Mutating a minibinder against a Clostridiales thioredoxin

The target is thioredoxin from a Clostridiales bacterium, and the binder is an 85-residue minibinder. Every structure and effect on binding here is a computed estimate, and none has been measured.

Target sequence: MKDIVYLTDETYESEVMGAEVPVLVDFYADWCGPCKMIGPVIEELAAKYEGKAKICKINIDEQRKLAIANKVMSIPTLFFIKDGEVKERISGALPQNVLEEKLDALITI

Starting design: DELAELLKELREMIAEEGNALLNYDPGEGTVVVILYDEEDVDDVVRIVARKGDKKYKKNIKKAKKKYRKELVDLVERFIEVWQRQ

Predicted structure:
Amino acid sequence: MKDIVYLTDETYESEVMGAEVPVLVDFYADWCGPCKMIGPVIEELAAKYEGKAKICKINIDEQRKLAIANKVMSIPTLFFIKDGEVKERISGALPQNVLEEKLDALITI
Amino acid sequence: DELAELLKELREMIAEEGNALLNYDPGEGTVVVILYDEEDVDDVVRIVARKGDKKYKKNIKKAKKKYRKELVDLVERFIEVWQRQ
């Protein structure tokens, strides 16, 4: 799993607010079937967007404060972040090409 | 239909509370609800319901002692209706 940043309550703000590129955050849990289905896609995005976007994951069972604070009400939930602002949040598994389209939009100014 | 209306109501109530998670996909054999405790985020009630299995009811009873009655009753009703599908 290259270049995936696993966020905690302690690292979320610095990793997200300090990012100079768009950030994708994947909220997941080990019991979540659809989350497991998009895992390989998230790994592919981390490789493809190295240096262009920061790909992060949050385990909601381990980081419950983050899940509550961000009002994550189902999983998977994906945050698309630019300049420390959540530009879009989406619940559910999406095809890789849709995720790439959304990241590409954030990369272009 | 009744399940769709209950789902809509449950999602709306969870959005108002902000201290709950519902994972439900149509056709899945499992519903997962997590109820968080605002004062102790490590003390959650996890309700896992599988079709044809009533083991979830013990966690419903536990949730009724700790969480808003209206929310827990709606969770229970949603699961009961879903079980009949």
């Amino acid at each position: 799993m290259k270049d995936i940043v696993y966020l905690t309550d302690e690292t979320y703000e610095s990793e997200v607010m300090g990012a100079e590129v768009p950030v994708l955050v994947d909220f997941y849990a080990d019991w979540c079937g659809p989350c497991k289905m998009i895992g390989p896609v998230i790994e592919e995005l981390a490789a493809k967007y190295e240096g262009k976007a920061k790909i992060c994951k949050i385990n909601i069972d381990e980081q419950r404060k983050l899940a509550i604070a961000n009002k994550v009400m189902s999983i998977p939930t994906l945050f698309f972040i630019k300049d420390g602002e959540v530009k879009e949040r989406i619940s559910g598994a999406l095809p890789q090409n849709v995720l790439e389209e959304k990241l590409d939009a954030l990369i272009t100014i | 239909d009744e399940l769709a209306e209950l789902l809509k109501e449950l999602r709306e109530m969870i959005a108002e509370e902000g201290n709950a998670l519902l994972n439900y996909d149509p056709g899945e054999g499992t519903v997962v609800v997590i109820l968080y405790d605002e004062e102790d985020v490590d003390d959650v009630v996890r309700i896992v319901a599988r079709k044809g299995d009533k083991k979830y009811k013990k966690n419903i009873k536990k949730a009724k002692k700790k969480y808003r009655k209206e929310l827990v009753d709606l969770v229970e009703r949603f699961i009961e209706v879903w079980q009949r599908q």

Residues belong to the binder unless marked as the target's. The binder's first strand lies along a target loop: L21 rests against target M73 and S74, L22 pairs backbone to backbone with target M73, and N23 touches target W31 and I75 while hydrogen bonding to the latter's backbone. I14 and A15, in the first helix, also cover target M73.

On the second strand, V32 meets target W31 and Y36 meets target I68. Loop residues V41 and D42 and third-strand V44 face the helix carrying target R64 and K65, while R46 forms a salt bridge with target D61. Each trial mutates the best design so far, called the parent sequence.

Trial 1 is V41->E, and predicted binding strength seems lower than for the parent sequence. The loop valine lies against target K65 and I68. Glutamate gains a salt bridge to target K65, but leaves target I68 and approaches the like charge of target D9, while D42 loses its backbone hydrogen bond to target R64. The new ion pair apparently cannot repay these costs.

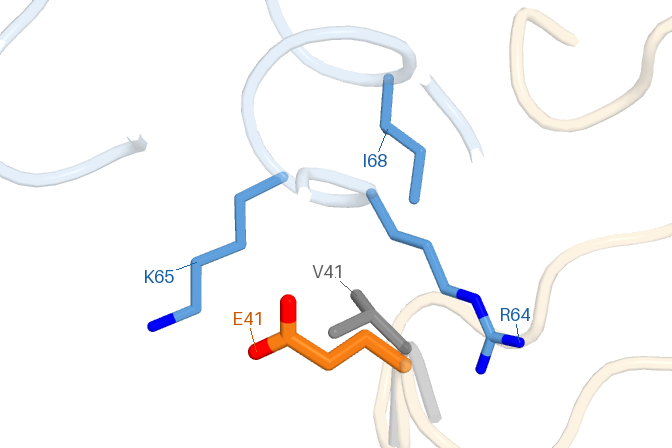
V41->E, with the old side chain in gray, the new one in orange and target R64, K65 and I68 in blue. In every panel, a dashed line is a polar contact in that particular model; some don't hold up in repeat predictions, and the text doesn't count them.

In trial 2, with L22->K/N23->V present, the binder's hold is expected to loosen sharply. The variant cannot be placed reliably on the target. Both original residues hydrogen bond to the target loop, and valine has no polar side chain to replace that of N23, but either mutation could be responsible.

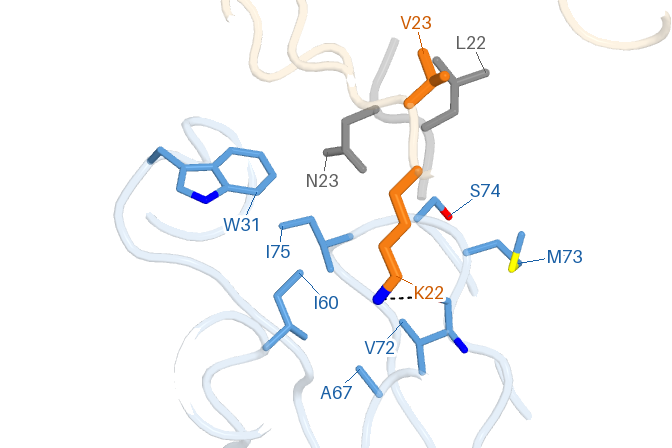
L22->K/N23->V near target W31, M73, S74 and I75.

The thing to know about D42->G, trial 3, is that it weakens the modelled interaction. Glycine keeps the loop's backbone hydrogen bond to target R64 but gives up the salt bridge. This suggests that the negative charge matters, though extra loop flexibility may also cost something.

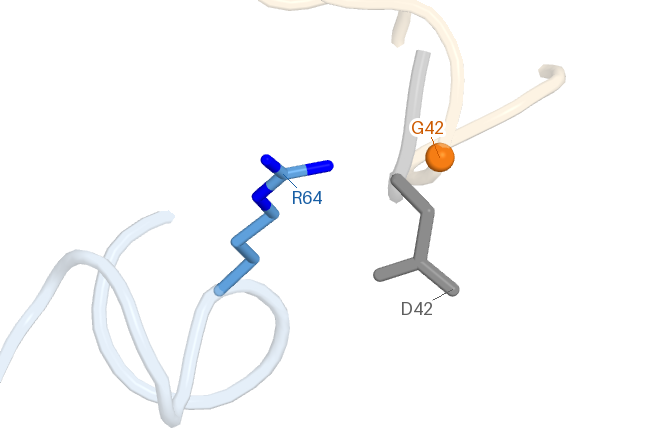
D42->G beside target R64.

Relative to the parent sequence, L21->Q/L22->V in trial 4 greatly weakens the predicted association. No dependable binding arrangement emerges. A polar glutamine may cover target M73 less well than leucine does, although its effect cannot be separated from that of the valine next to it on the strand.

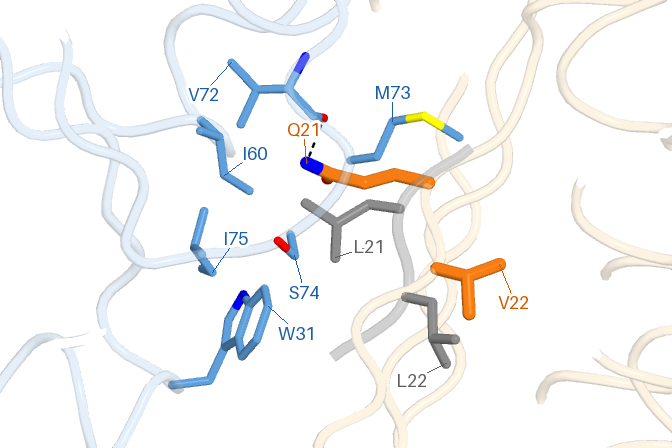
L21->Q/L22->V with target W31, M73, S74 and I75.

In trial 5, the N23->F/D43->W form is predicted to perform far worse than the parent sequence. Its position on the target is uncertain. D43, on the third strand, has no stable target contact to lose, whereas a phenyl ring at 23 cannot offer an amide's hydrogen bond to target I75. That makes N23->F the likelier cause, without isolating it.

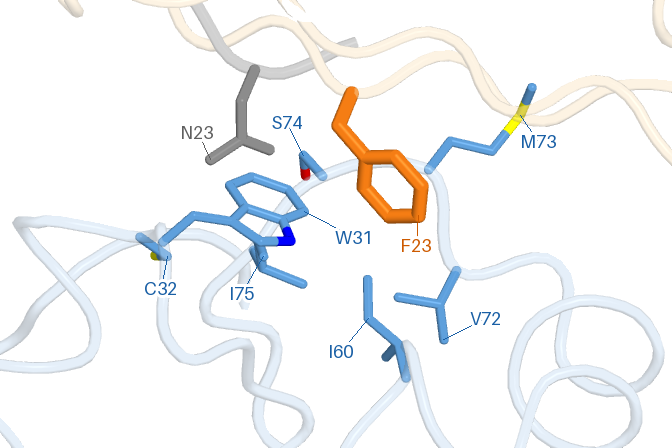
N23->F among target W31, M73, S74 and I75.

Trial 6 is A15->K/G18->P, and computed binding strength is far lower than for the parent sequence. Lysine still leans on target M73 from the helix, and loop position 18 merely trades a glancing contact with target I68 for one with target K71. The contacts explain little, though proline may strain a turn that glycine makes easily.

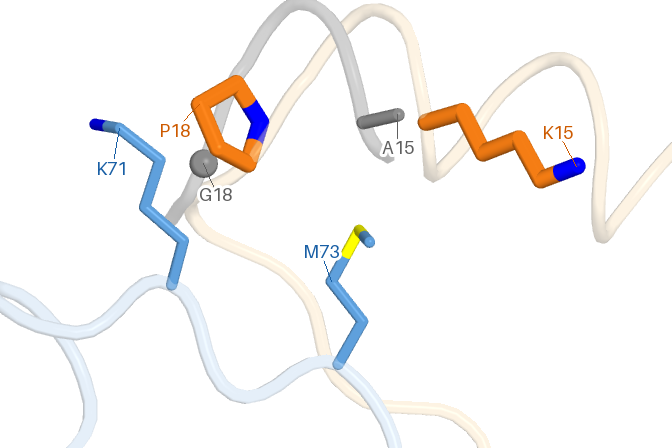
A15->K/G18->P near target K71 and M73.

With I14->V/L22->F in place for trial 7, the binder's hold is predicted to tighten. The smaller valine still reaches target M73, phenylalanine keeps the backbone hydrogen bond to that residue, and N23 gains contact with target S74. The first strand may settle more closely against the loop, but neither mutation can be credited alone. Both carry forward into the new parent sequence.

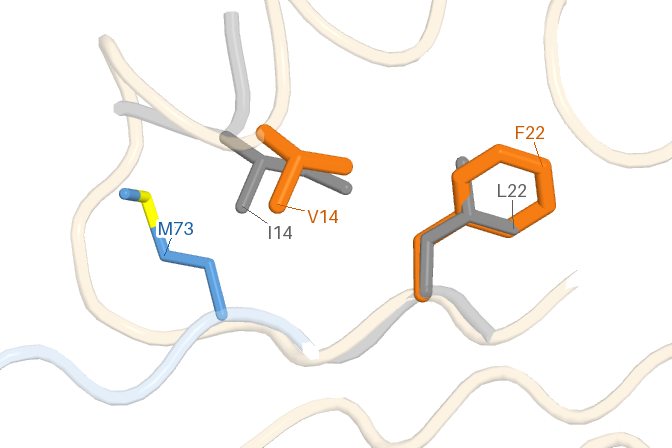
I14->V/L22->F around target M73.

What stands out about A15->K/R50->K in trial 8 is that it leaves the modelled interaction about the same. K15 touches target M73 as alanine does, and third-strand position 50 has no lasting contact either way. The pair is not kept. This tolerance for K15 points toward the proline in trial 6, although the parent sequence has since changed.

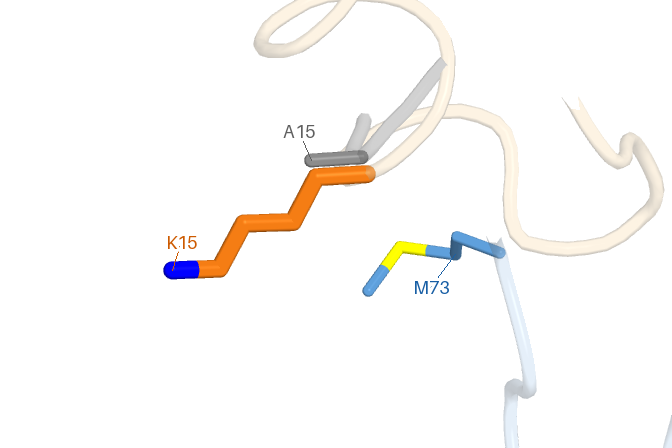
A15->K beside target M73.

Relative to the parent sequence, R50->K alone in trial 9 does not appreciably alter the predicted association. It preserves a positive charge at a site that does not engage the target, and it is not kept. By implication, A15->K is also roughly neutral.

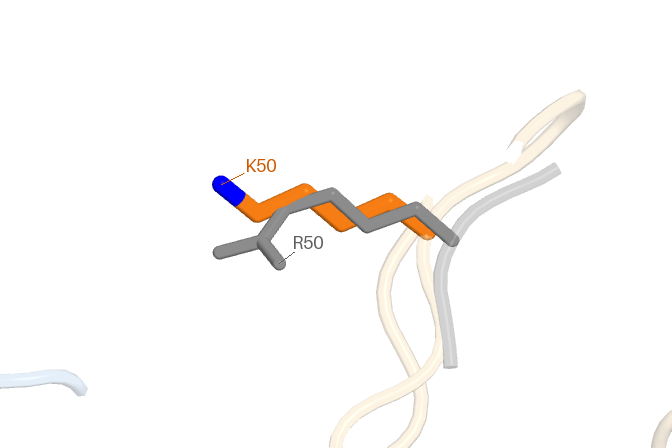
R50->K, with no target residue close enough to draw.

In trial 10, the Y36->F form is predicted to perform far worse than the parent sequence. The ring stays against target I68 and also meets target R64, so the contacts do not explain the drop. Only a hydroxyl is removed, which may matter for solvating or orienting this second-strand ring.

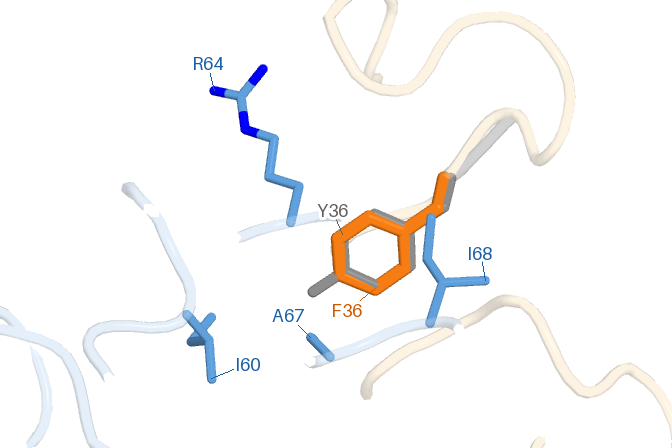
Y36->F with target I60, R64, A67 and I68.

Trial 11 is N23->D, and modelled binding strength seems far lower than for the parent sequence. Asparagine nestles among target W31, S74 and I75, whereas the aspartate variant finds no reliable placement. Aspartate has nearly the same shape, but its side chain cannot donate a hydrogen bond to the backbone of target I75, and its charge is probably costly to bury.

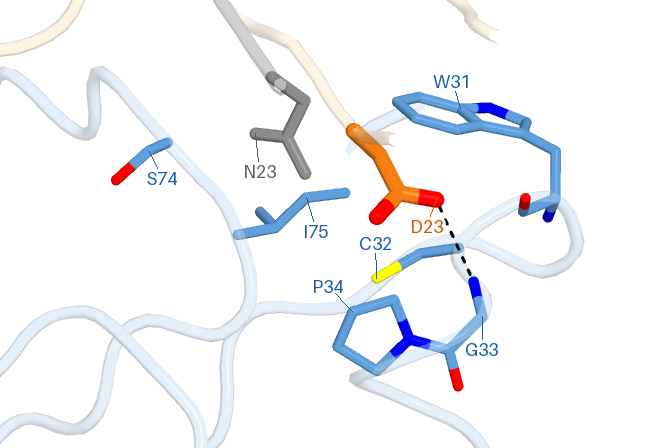
N23->D among target W31, P34, S74 and I75.

Once V32->I is present in trial 12, the binder's hold is expected to loosen. Both side chains reach target W31 from the second strand, so no lost contact accounts for this. The extra carbon may simply fit less well against the indole ring.

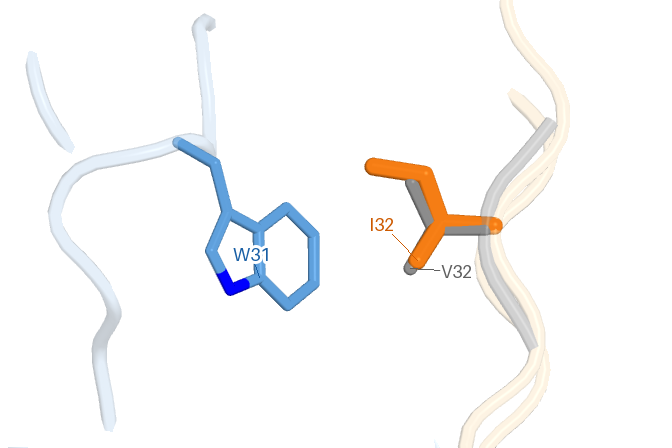
V32->I beside target W31.

The thing to know about E28->Q/R46->G, trial 13, is that it severely weakens the predicted interaction. How the variant sits is unclear. Loop residue E28 only grazes target G33 and P34, while R46 pairs with target D61, albeit near the like charge of target R64. Losing that salt bridge and putting glycine in a strand are plausible causes, but neither mutation is tested alone.

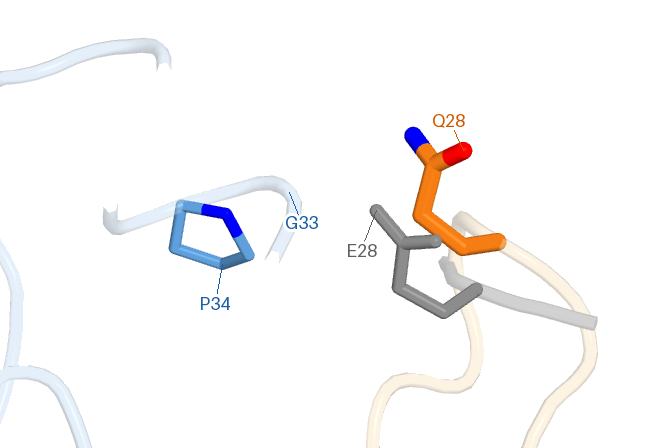
E28->Q near target G33 and P34, with the variant laid onto the pose of the parent sequence.

Compared with the parent sequence, D25->T in trial 14 weakens the computed association. Either residue only brushes target P34 from the first strand, leaving the loss unexplained by contacts. Aspartate may help shape the neighbouring binder loop.

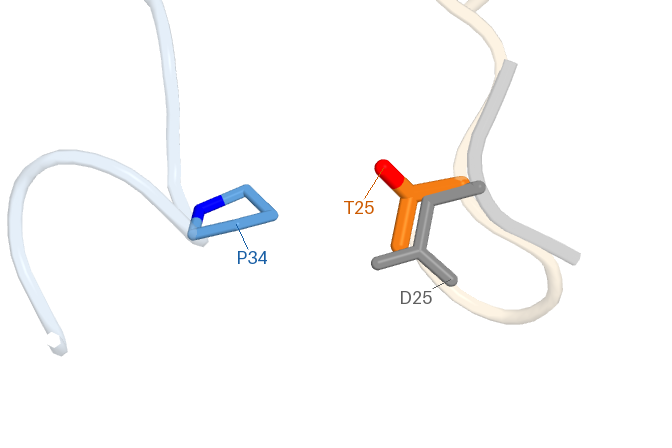
D25->T near target P34.

In trial 15, the N23->E form is expected to perform far worse than the parent sequence. No trustworthy arrangement replaces the fit of asparagine against target W31, S74 and I75. A longer acid fares poorly just as the short one does, consistent with a site that prefers a compact, neutral hydrogen bond donor.

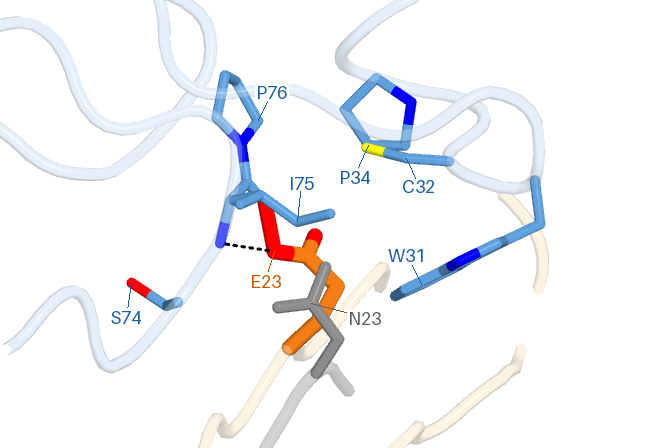
N23->E among target W31, S74, I75 and P76.

Trial 16 is E39->D, and predicted binding strength seems level with the parent sequence. This loop residue shortens but keeps its charge, and neither version makes persistent contact with the target. The mutation is not carried forward.

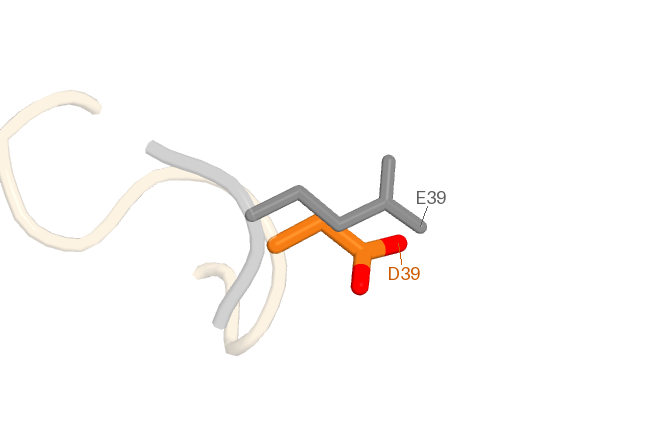
E39->D, with no target residue within drawing range.

With Y67->E present in trial 17, the binder's hold is predicted to tighten greatly. This binder loop position has no steady contact with the target before or after. Elsewhere, L21 gains contact with target I75, and D42 loses its backbone hydrogen bond to target R64. These shifts hardly explain so large a gain, and an indirect effect on the binder's fold or charge balance is possible. E67 joins the parent sequence.

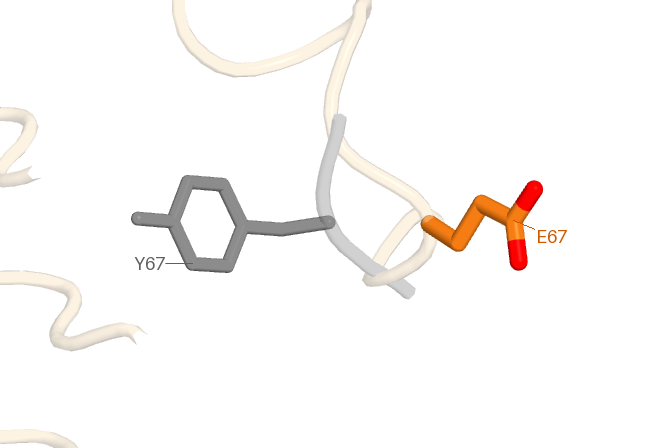
Y67->E, with no target residue near enough to show.

The main point about F22->Y, trial 18, is that it greatly weakens the modelled interaction. Tyrosine keeps the backbone hydrogen bond to target M73 and adds contact with target S74, while L21 picks up target V72 and loses a contact with target W31. The added hydroxyl may nudge the first strand out of its preferred seating.

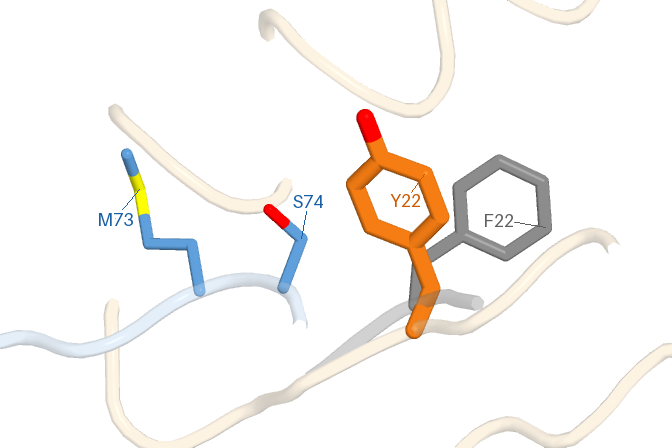
F22->Y beside target M73 and S74.

Relative to the parent sequence, A20->F/D25->S in trial 19 weakens the predicted association by a wide margin. Both first-strand positions remain marginal: residue 20 skims target V72 and M73, and residue 25 still skims target P34 but no longer target G33. A15, however, comes away from target M73. The bulky ring may displace the helix, and removing D25 may contribute, as it does alone in trial 14.

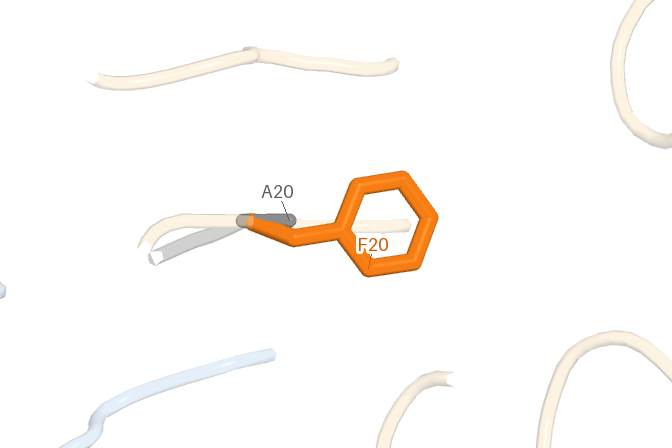
A20->F, with no target residue close enough to draw.

The best design overall comes from trial 17 and carries I14->V/L22->F/Y67->E. It is predicted to bind far better than the starting design, with a confidently modelled interface.

Final design: DELAELLKELREMVAEEGNALFNYDPGEGTVVVILYDEEDVDDVVRIVARKGDKKYKKNIKKAKKKERKELVDLVERFIEVWQRQ

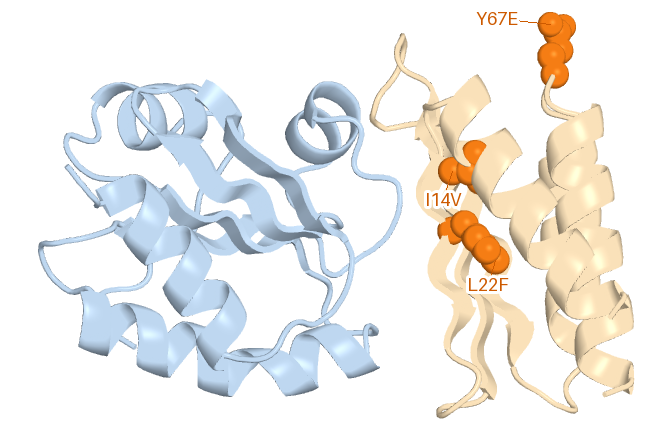
The whole final complex, with the target in pale blue, the binder in pale orange and the side chains of I14->V/L22->F/Y67->E as orange spheres.

The predictions favor a binder that lays a strand along target M73, S74 and I75, with a backbone hydrogen bond from position 22 and a neutral asparagine at 23. Nonpolar side chains surround this pairing: V14, A15 and L21 cover target M73, and L21 and V32 meet target W31. Phenylalanine is preferred to tyrosine at 22, and valine to isoleucine at 32. Along the target helix, the favored residues are tyrosine at 36 against target I68, valines at 41 and 44, and aspartate at 42 opposite target R64, with R46 pairing with nearby target D61. Away from the interface, glutamate is strongly preferred to tyrosine at 67.

The predictions argue against acids at 23 or 41, glycine at 42, and threonine at 25. Proline at 18, a bulky ring at 20, glutamine at 21 and glycine at 46 are also suspect, though each appears only alongside another mutation. Swaps that preserve charge are tolerated at 39 and 50, but at the interface even one hydroxyl or one carbon can cost predicted binding.